# Binder variants against a Pseudovibrio formaldehyde-activating enzyme

The target is the glutathione-dependent formaldehyde-activating enzyme from Pseudovibrio.

Target sequence: MHEISHGECSCGGTHVKLKLHKPLSEYTPRRCSCDYCTQHDGIYLSHPKGELLIEASQPLTEEKQGSQQATILFCPACNDLIAVTCQINNQLKGAVRAPLLQDYPVLPPAQTVSPASLSPEERLNRWDQVWLSVDLKVAQ

Starting binder: LTEEEEMQIFDNFLLNIRMAIFRRLEAEMDRLGVSDARQRRIKRMVKRFLRRILRELRRRFLRFLNRIFGHHHHQ

In silico complex, binder last:
Amino acid sequence: MHEISHGECSCGGTHVKLKLHKPLSEYTPRRCSCDYCTQHDGIYLSHPKGELLIEASQPLTEEKQGSQQATILFCPACNDLIAVTCQINNQLKGAVRAPLLQDYPVLPPAQTVSPASLSPEERLNRWDQVWLSVDLKVAQ
Amino acid sequence: LTEEEEMQIFDNFLLNIRMAIFRRLEAEMDRLGVSDARQRRIKRMVKRFLRRILRELRRRFLRFLNRIFGHHHHQ
Repeated sequence: MHEISHGECSCGGTHVKLKLHKPLSEYTPRRCSCDYCTQHDGIYLSHPKGELLIEASQPLTEEKQGSQQATILFCPACNDLIAVTCQINNQLKGAVRAPLLQDYPVLPPAQTVSPASLSPEERLNRWDQVWLSVDLKVAQ
Repeated sequence: LTEEEEMQIFDNFLLNIRMAIFRRLEAEMDRLGVSDARQRRIKRMVKRFLRRILRELRRRFLRFLNRIFGHHHHQ
């Protein structure tokens, strides 16, 4: 029915499950060229019809980036970047860091992208059109 | 406790060990000024190493639990 791809951070304290309608190999990840994303190996995967479940054993570290619109989630123990998220129309949307995925090697080479100069409203509309639906669950 | 409950406790223990190791590893790499790229390489190596060792530990613990809770027929 659907294909579920599994991933985890380096220490195993955060797990991700990515539910897509097509095989993982048919999706092209995006590499952000900014200094921040280069520091954290910021290669992201998303699709508007996909679903991302994040299961964390401890609350994730949150940082805001740029105009304060997006929240970036890190594992508190190993500091791996997990995902970028934003609340859009009372729904959590986001993109997962593709290297977390066990089957990351099957993905096509990442396409390098630079953010277009978009207004805050245009940026949210773009994210709503391209990002995953996200469910974040923290134990305890 | 059932075997399933004891296995869950052990799995939580192993997870806590992995998290503690990485917290310390992160702190030491930061203290030593290790570059971001090198830190990622080190985390990958440690992840692979720990996965191998902890999988073996888990397997041995499961065998131990099976001896306690499993079939008790002896000759």

All structures here are computed, and each effect comes from comparing predicted interfaces rather than from measurement.

1. Per the model, binding after L15M falls far below that of the template, meaning the best design so far, here the starting binder. L15, on the binder's first helix, rests against target G12, whereas the methionine variant has no reliable placement. Glycine leaves the target backbone exposed, and a longer, more flexible side chain may fit that surface poorly.

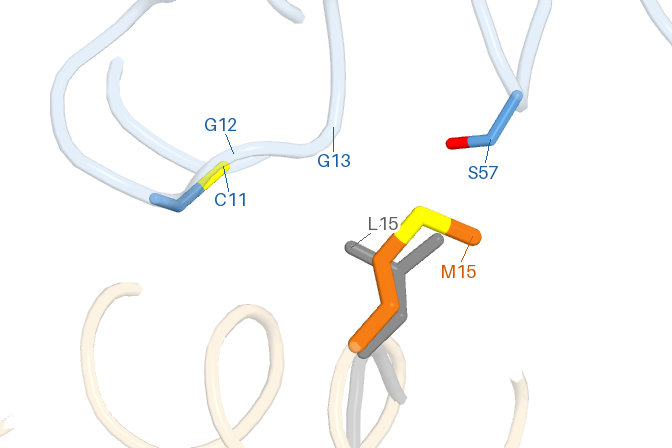
L15M overlaid on the template's pose near target C11, G12 and G13, with the old side chain gray, the new one orange and target residues blue. Each close-up shows one of several predicted models, with close polar atoms joined by dashes; the text goes by what most predictions agree on, which may be fewer bonds.

2. R40L is expected to weaken the complex greatly. From the binder's second helix, R40 hydrogen-bonds to the backbone of target Q39 and lies against target D41. Leucine's side chain cannot donate that bond, which may be why the model no longer settles on a pose.

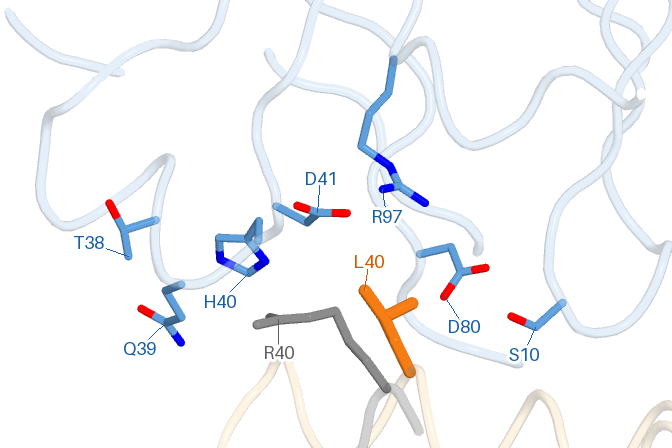
R40L overlaid on the template's pose, beside target Q39, H40 and D41.

3. If E26Q is introduced, binding is predicted to improve. Binder E26 touches target C78 and N79, while glutamine keeps only N79, so the contacts alone don't explain the gain. Removing a negative charge near target D80 may help. This variant becomes the template.

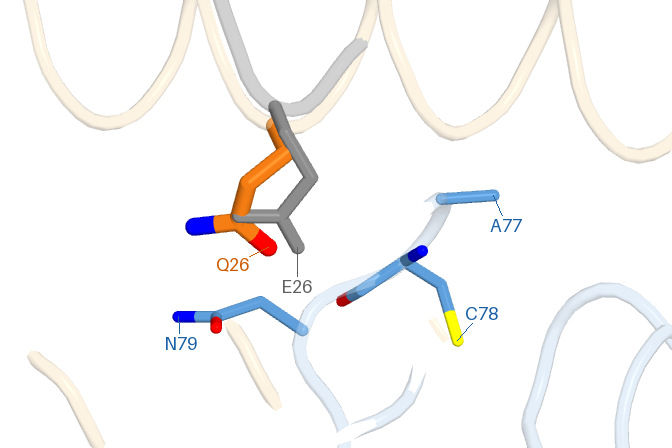
E26Q beside target A77, C78 and N79.

4. Against the template, K43N with K47Q likely loses heavily on binding. Binder K43 forms a salt bridge with target D80 and a hydrogen bond to the backbone of target C78, while binder K47 leans on target S10. With two shorter, neutral amides, the docking becomes uncertain. K43 has more to lose, but the swaps cannot be separated here.

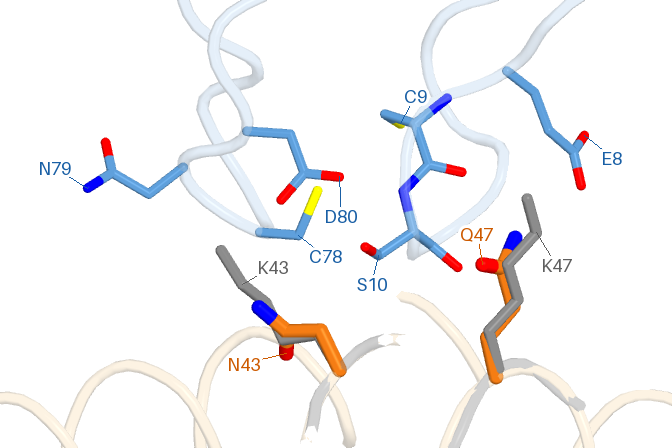
K43N and K47Q superposed on the template's pose, with target S10, C78 and D80.

5. Once F22Y is made, the modelled interaction is severely undermined. Binder F22 sits against target S10, C11 and C78, and tyrosine yields no trustworthy pose. The only addition is a hydroxyl, which suggests that this spot lacks either the room or a polar partner for it.

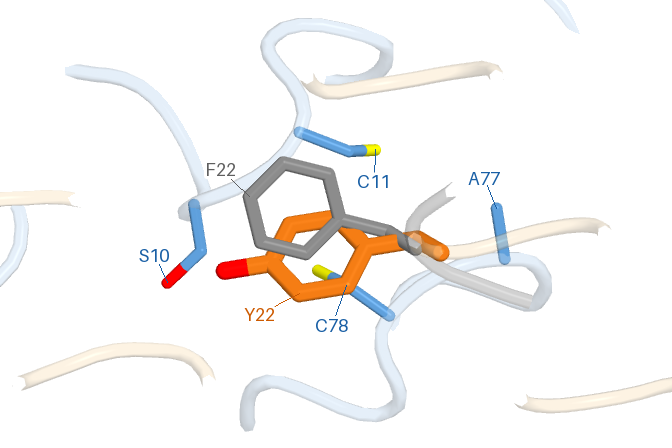
F22Y with target S10, C11, A77 and C78.

6. Predicted binding after R40K with K47N drops far below the template's. The model cannot place this variant with confidence. Lysine keeps the charge at binder position 40 but may not reproduce arginine's bond to the target Q39 backbone, and asparagine at 47 may fall short of target S10. Either swap, or both, could be responsible.

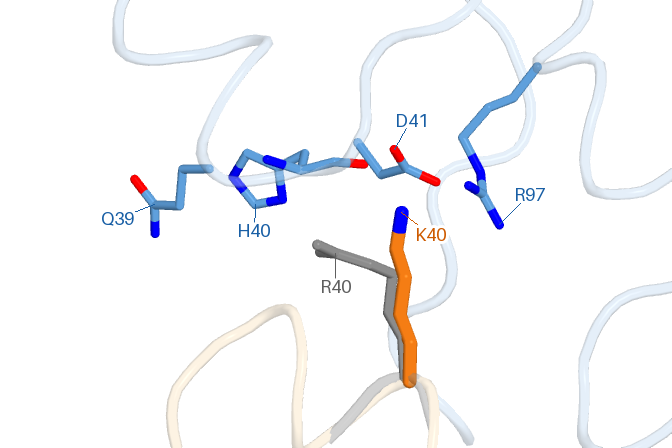
R40K laid onto the template's pose, near target Q39, H40 and D41.

7. L15Y is expected to weaken the complex sharply. The template has leucine against target G12, but with tyrosine no dependable arrangement emerges. A bulky ring could hold the helix away from the target backbone, so shape may be the problem, as with methionine.

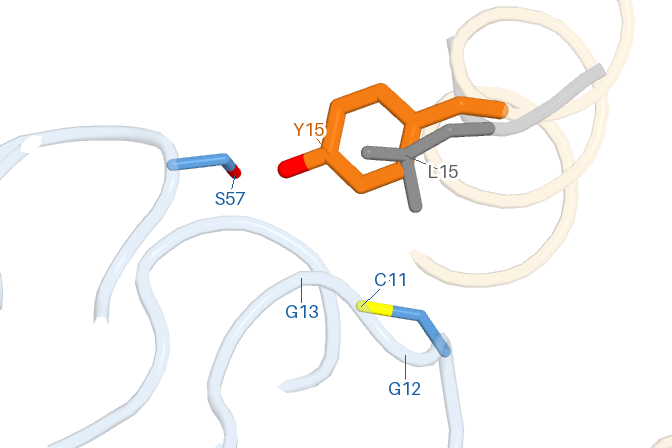
L15Y overlaid on the template's pose, facing target C11, G12 and G13.

8. If K47R goes into the binder, predicted binding stays about the same. Arginine keeps the contact with target S10 and adds a salt bridge to target E8. Surface ion pairs often barely repay the cost of shedding water, which may apply here. The template keeps K47.

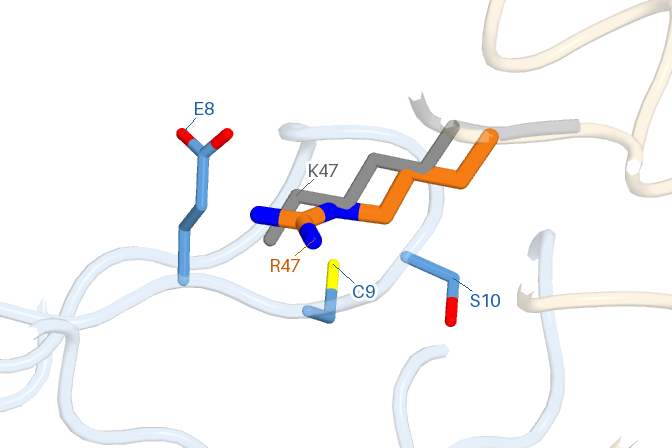
K47R beside target E8, C9 and S10.

9. Against the template, F22M likely loses on binding by a wide margin. Methionine is hydrophobic too, yet putting it where the ring meets target S10, C11 and C78 leaves the pose unresolved. Taken with tyrosine, this points to a need for a flat, wholly nonpolar side chain.

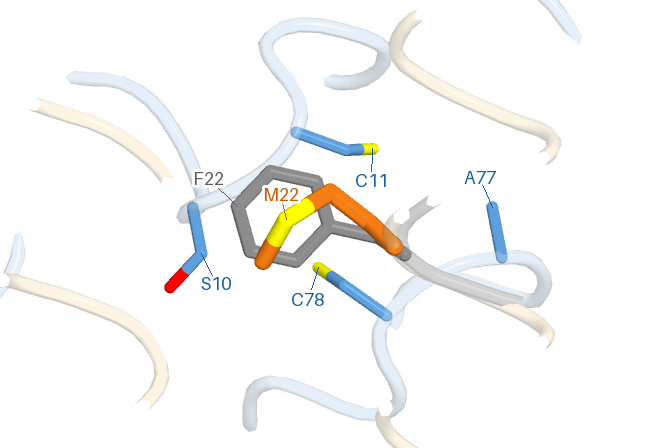
F22M superposed on the template's pose, with target S10, C11 and C78.

10. Once L15H is made, the computed interaction is badly undermined. Histidine brings a polar ring to where leucine covers target G12, and the model finds no convincing way to dock the binder. This again suggests a preference for a compact aliphatic group.

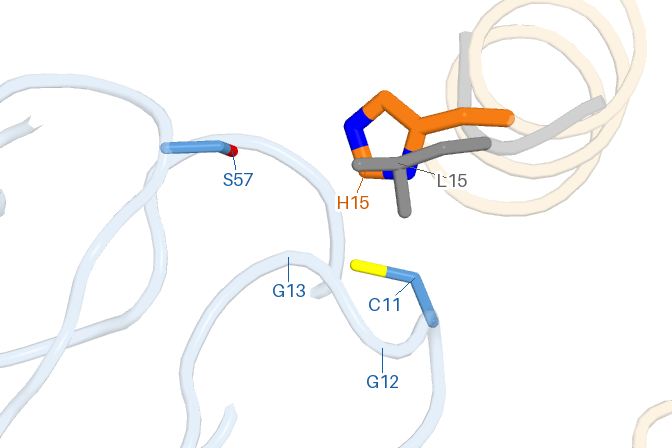
L15H laid onto the template's pose, near target C11, G12 and G13.

11. Per the model, binding after R23I moves steeply downward from the template. Isoleucine still touches target A77, but arginine's hydrogen bond to target Q58 is gone, as is the backbone-to-backbone bond with A77. Binder R18 gains a bond to the backbone of target S10, evidently without compensating. Losing a main-chain bond hints that the helix sits differently.

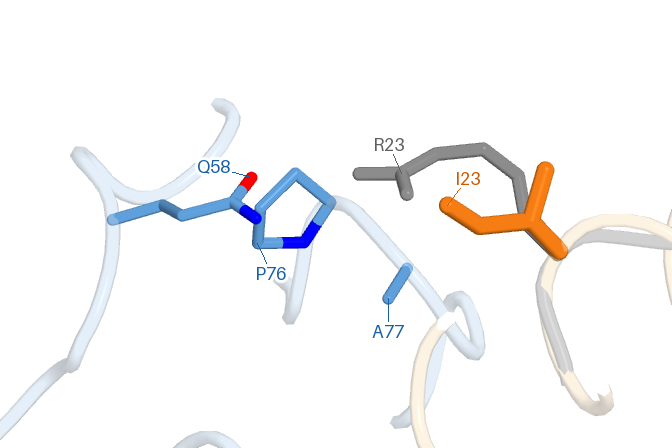
R23I beside target Q58, P76 and A77.

12. R18F is expected to leave the complex far weaker. Binder R18 makes a salt bridge with target E8 and a hydrogen bond to the backbone of target C11. A phenyl ring can supply neither, a plausible reason why the variant has no reliable binding mode.

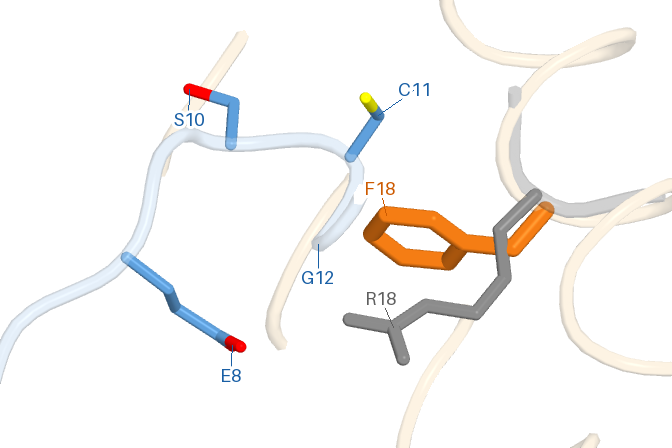
R18F overlaid on the template's pose, with target E8, S10, C11 and G12.

13. If D36R is introduced, the model expects binding to improve. Binder D36 touches target Q39 and hydrogen-bonds to it, whereas arginine keeps only the packing. The benefit may instead be longer-range, since reversing the charge should suit a site carrying target D41 and D80. R36 joins Q26 in the template.

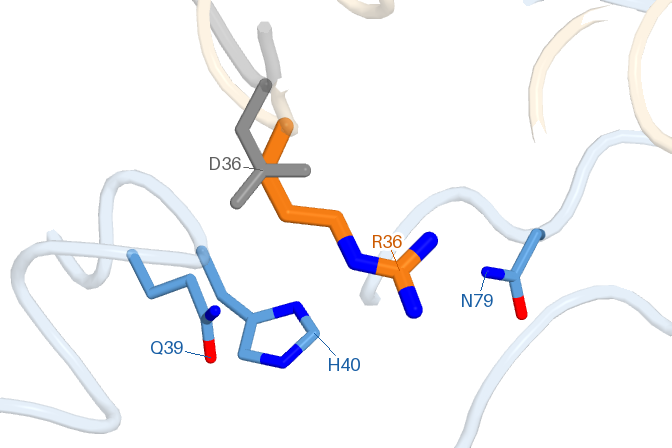
D36R near target Q39, H40 and N79.

14. Against the template, I9A with L54M likely wins on binding. Neither binder position touches the target consistently, before or after, so contacts offer no explanation. An effect on how the helices settle is possible, and neither swap can take the credit alone. Both are carried forward.

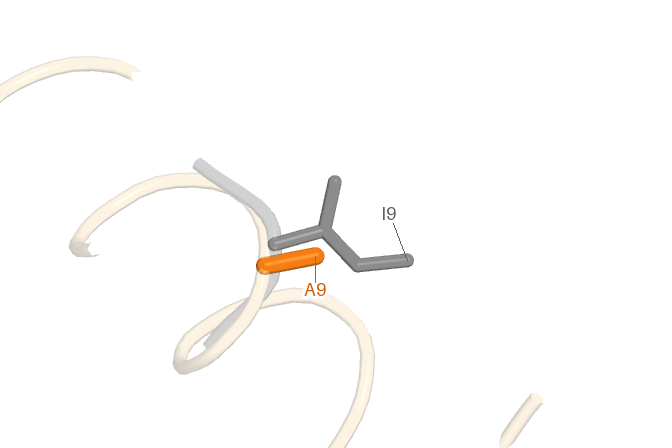
I9A, with no target residue close enough to be drawn.

15. Once L15S and Q26N are made, the predicted interaction is greatly undermined. Both swaps shorten a contacting side chain, L15 at target G12 and Q26 at target N79, and the binder's placement becomes doubtful. Position 15 has been sensitive throughout, but this pairing does not isolate it.

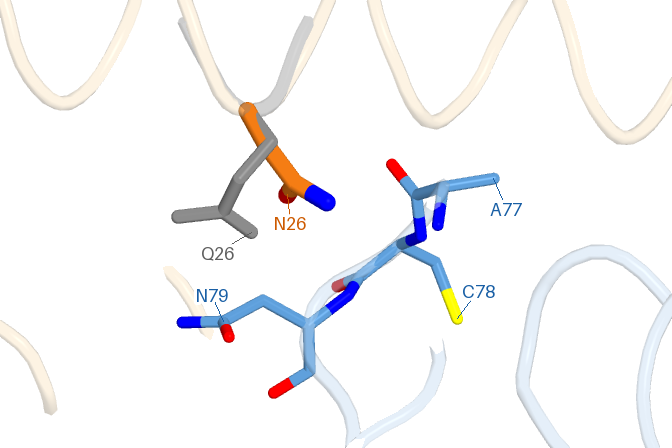
Q26N superposed on the template's pose, beside target A77, C78 and N79.

16. Modelled binding after R40F moves down relative to the template. The ring loses arginine's hydrogen bond to the target Q39 backbone and only grazes target D41. As with leucine, hydrophobic bulk seems a poor substitute for a long, charged donor.

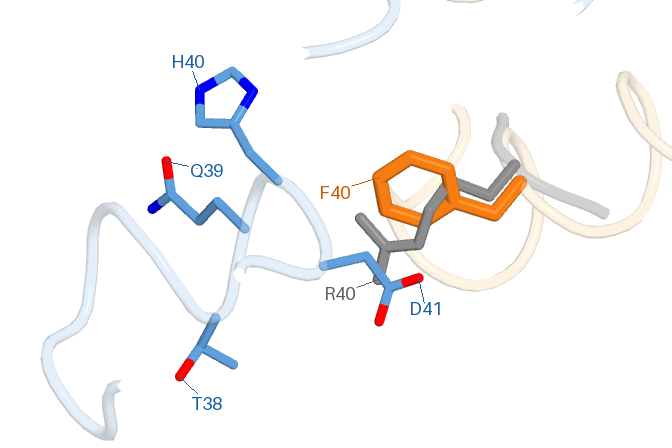
R40F with target T38, Q39, H40 and D41.

17. R40H is expected to weaken the complex. Histidine maintains the packing against target D41 but makes no bond to the target Q39 backbone. Packing alone therefore looks insufficient, and arginine's hydrogen bond, its charge or both probably matter.

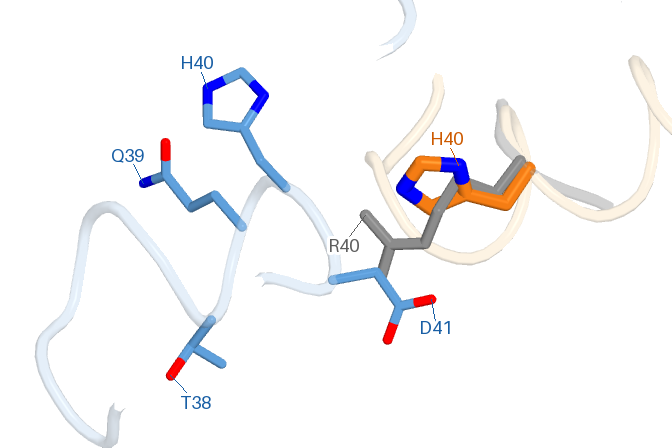
Binder swap R40H beside target T38, Q39, H40 and D41.

18. If L15S and R36P are introduced together, binding is predicted to weaken drastically. Serine loses steady contact with target G12, while proline still touches target Q39 as arginine did. That casts suspicion on L15S, but proline also removes a positive charge and can disturb a helix, so both may contribute.

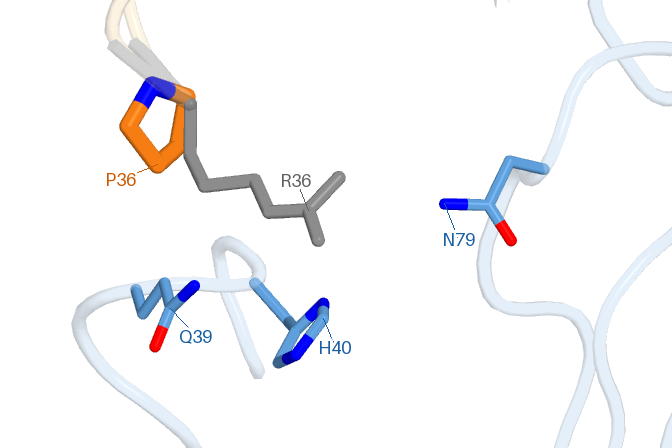
R36P near target Q39, H40 and N79.

The best design overall is that of trial 14, which carries I9A, E26Q, D36R and L54M. Its interface is confidently modelled, and its predicted binding is far better than the starting binder's.

Final binder: LTEEEEMQAFDNFLLNIRMAIFRRLQAEMDRLGVSRARQRRIKRMVKRFLRRIMRELRRRFLRFLNRIFGHHHHQ

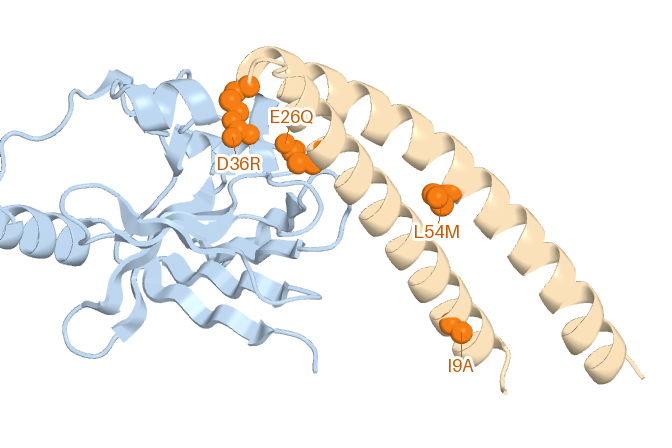
The whole final complex, with the target pale blue, the binder pale orange and side chains that differ from the start as orange spheres.

For this target, the predictions favor a closely fitted nonpolar patch flanked by long, basic side chains. On the binder's first helix, the patch is L15 against target G12, F22 against target S10, C11 and C78, and the untested M19 against target C11, G13 and A77. Leucine at 15 and phenylalanine at 22 fare far better than every alternative tried.

Around the patch, the favored residues combine positive charge with hydrogen bonds to the target's backbone: binder R18 to target C11, R23 to A77 (through its own main chain), R40 to Q39 and K43 to C78. R23 also bonds to target Q58, and K43 pairs with target D80, although K43 is never changed alone. A salt bridge to target E8 looks less important, since K47R adds one without predicted benefit and the final model lacks it.

Elsewhere on the binder, the predictions prefer glutamine at 26 and arginine at 36 to the original acids, accept lysine or arginine at 47, and favor A9 with M54 as a pair. They argue against reshaping positions 15 and 22, even conservatively, and against trading the arginines at 18, 23 and 40 for hydrophobic side chains.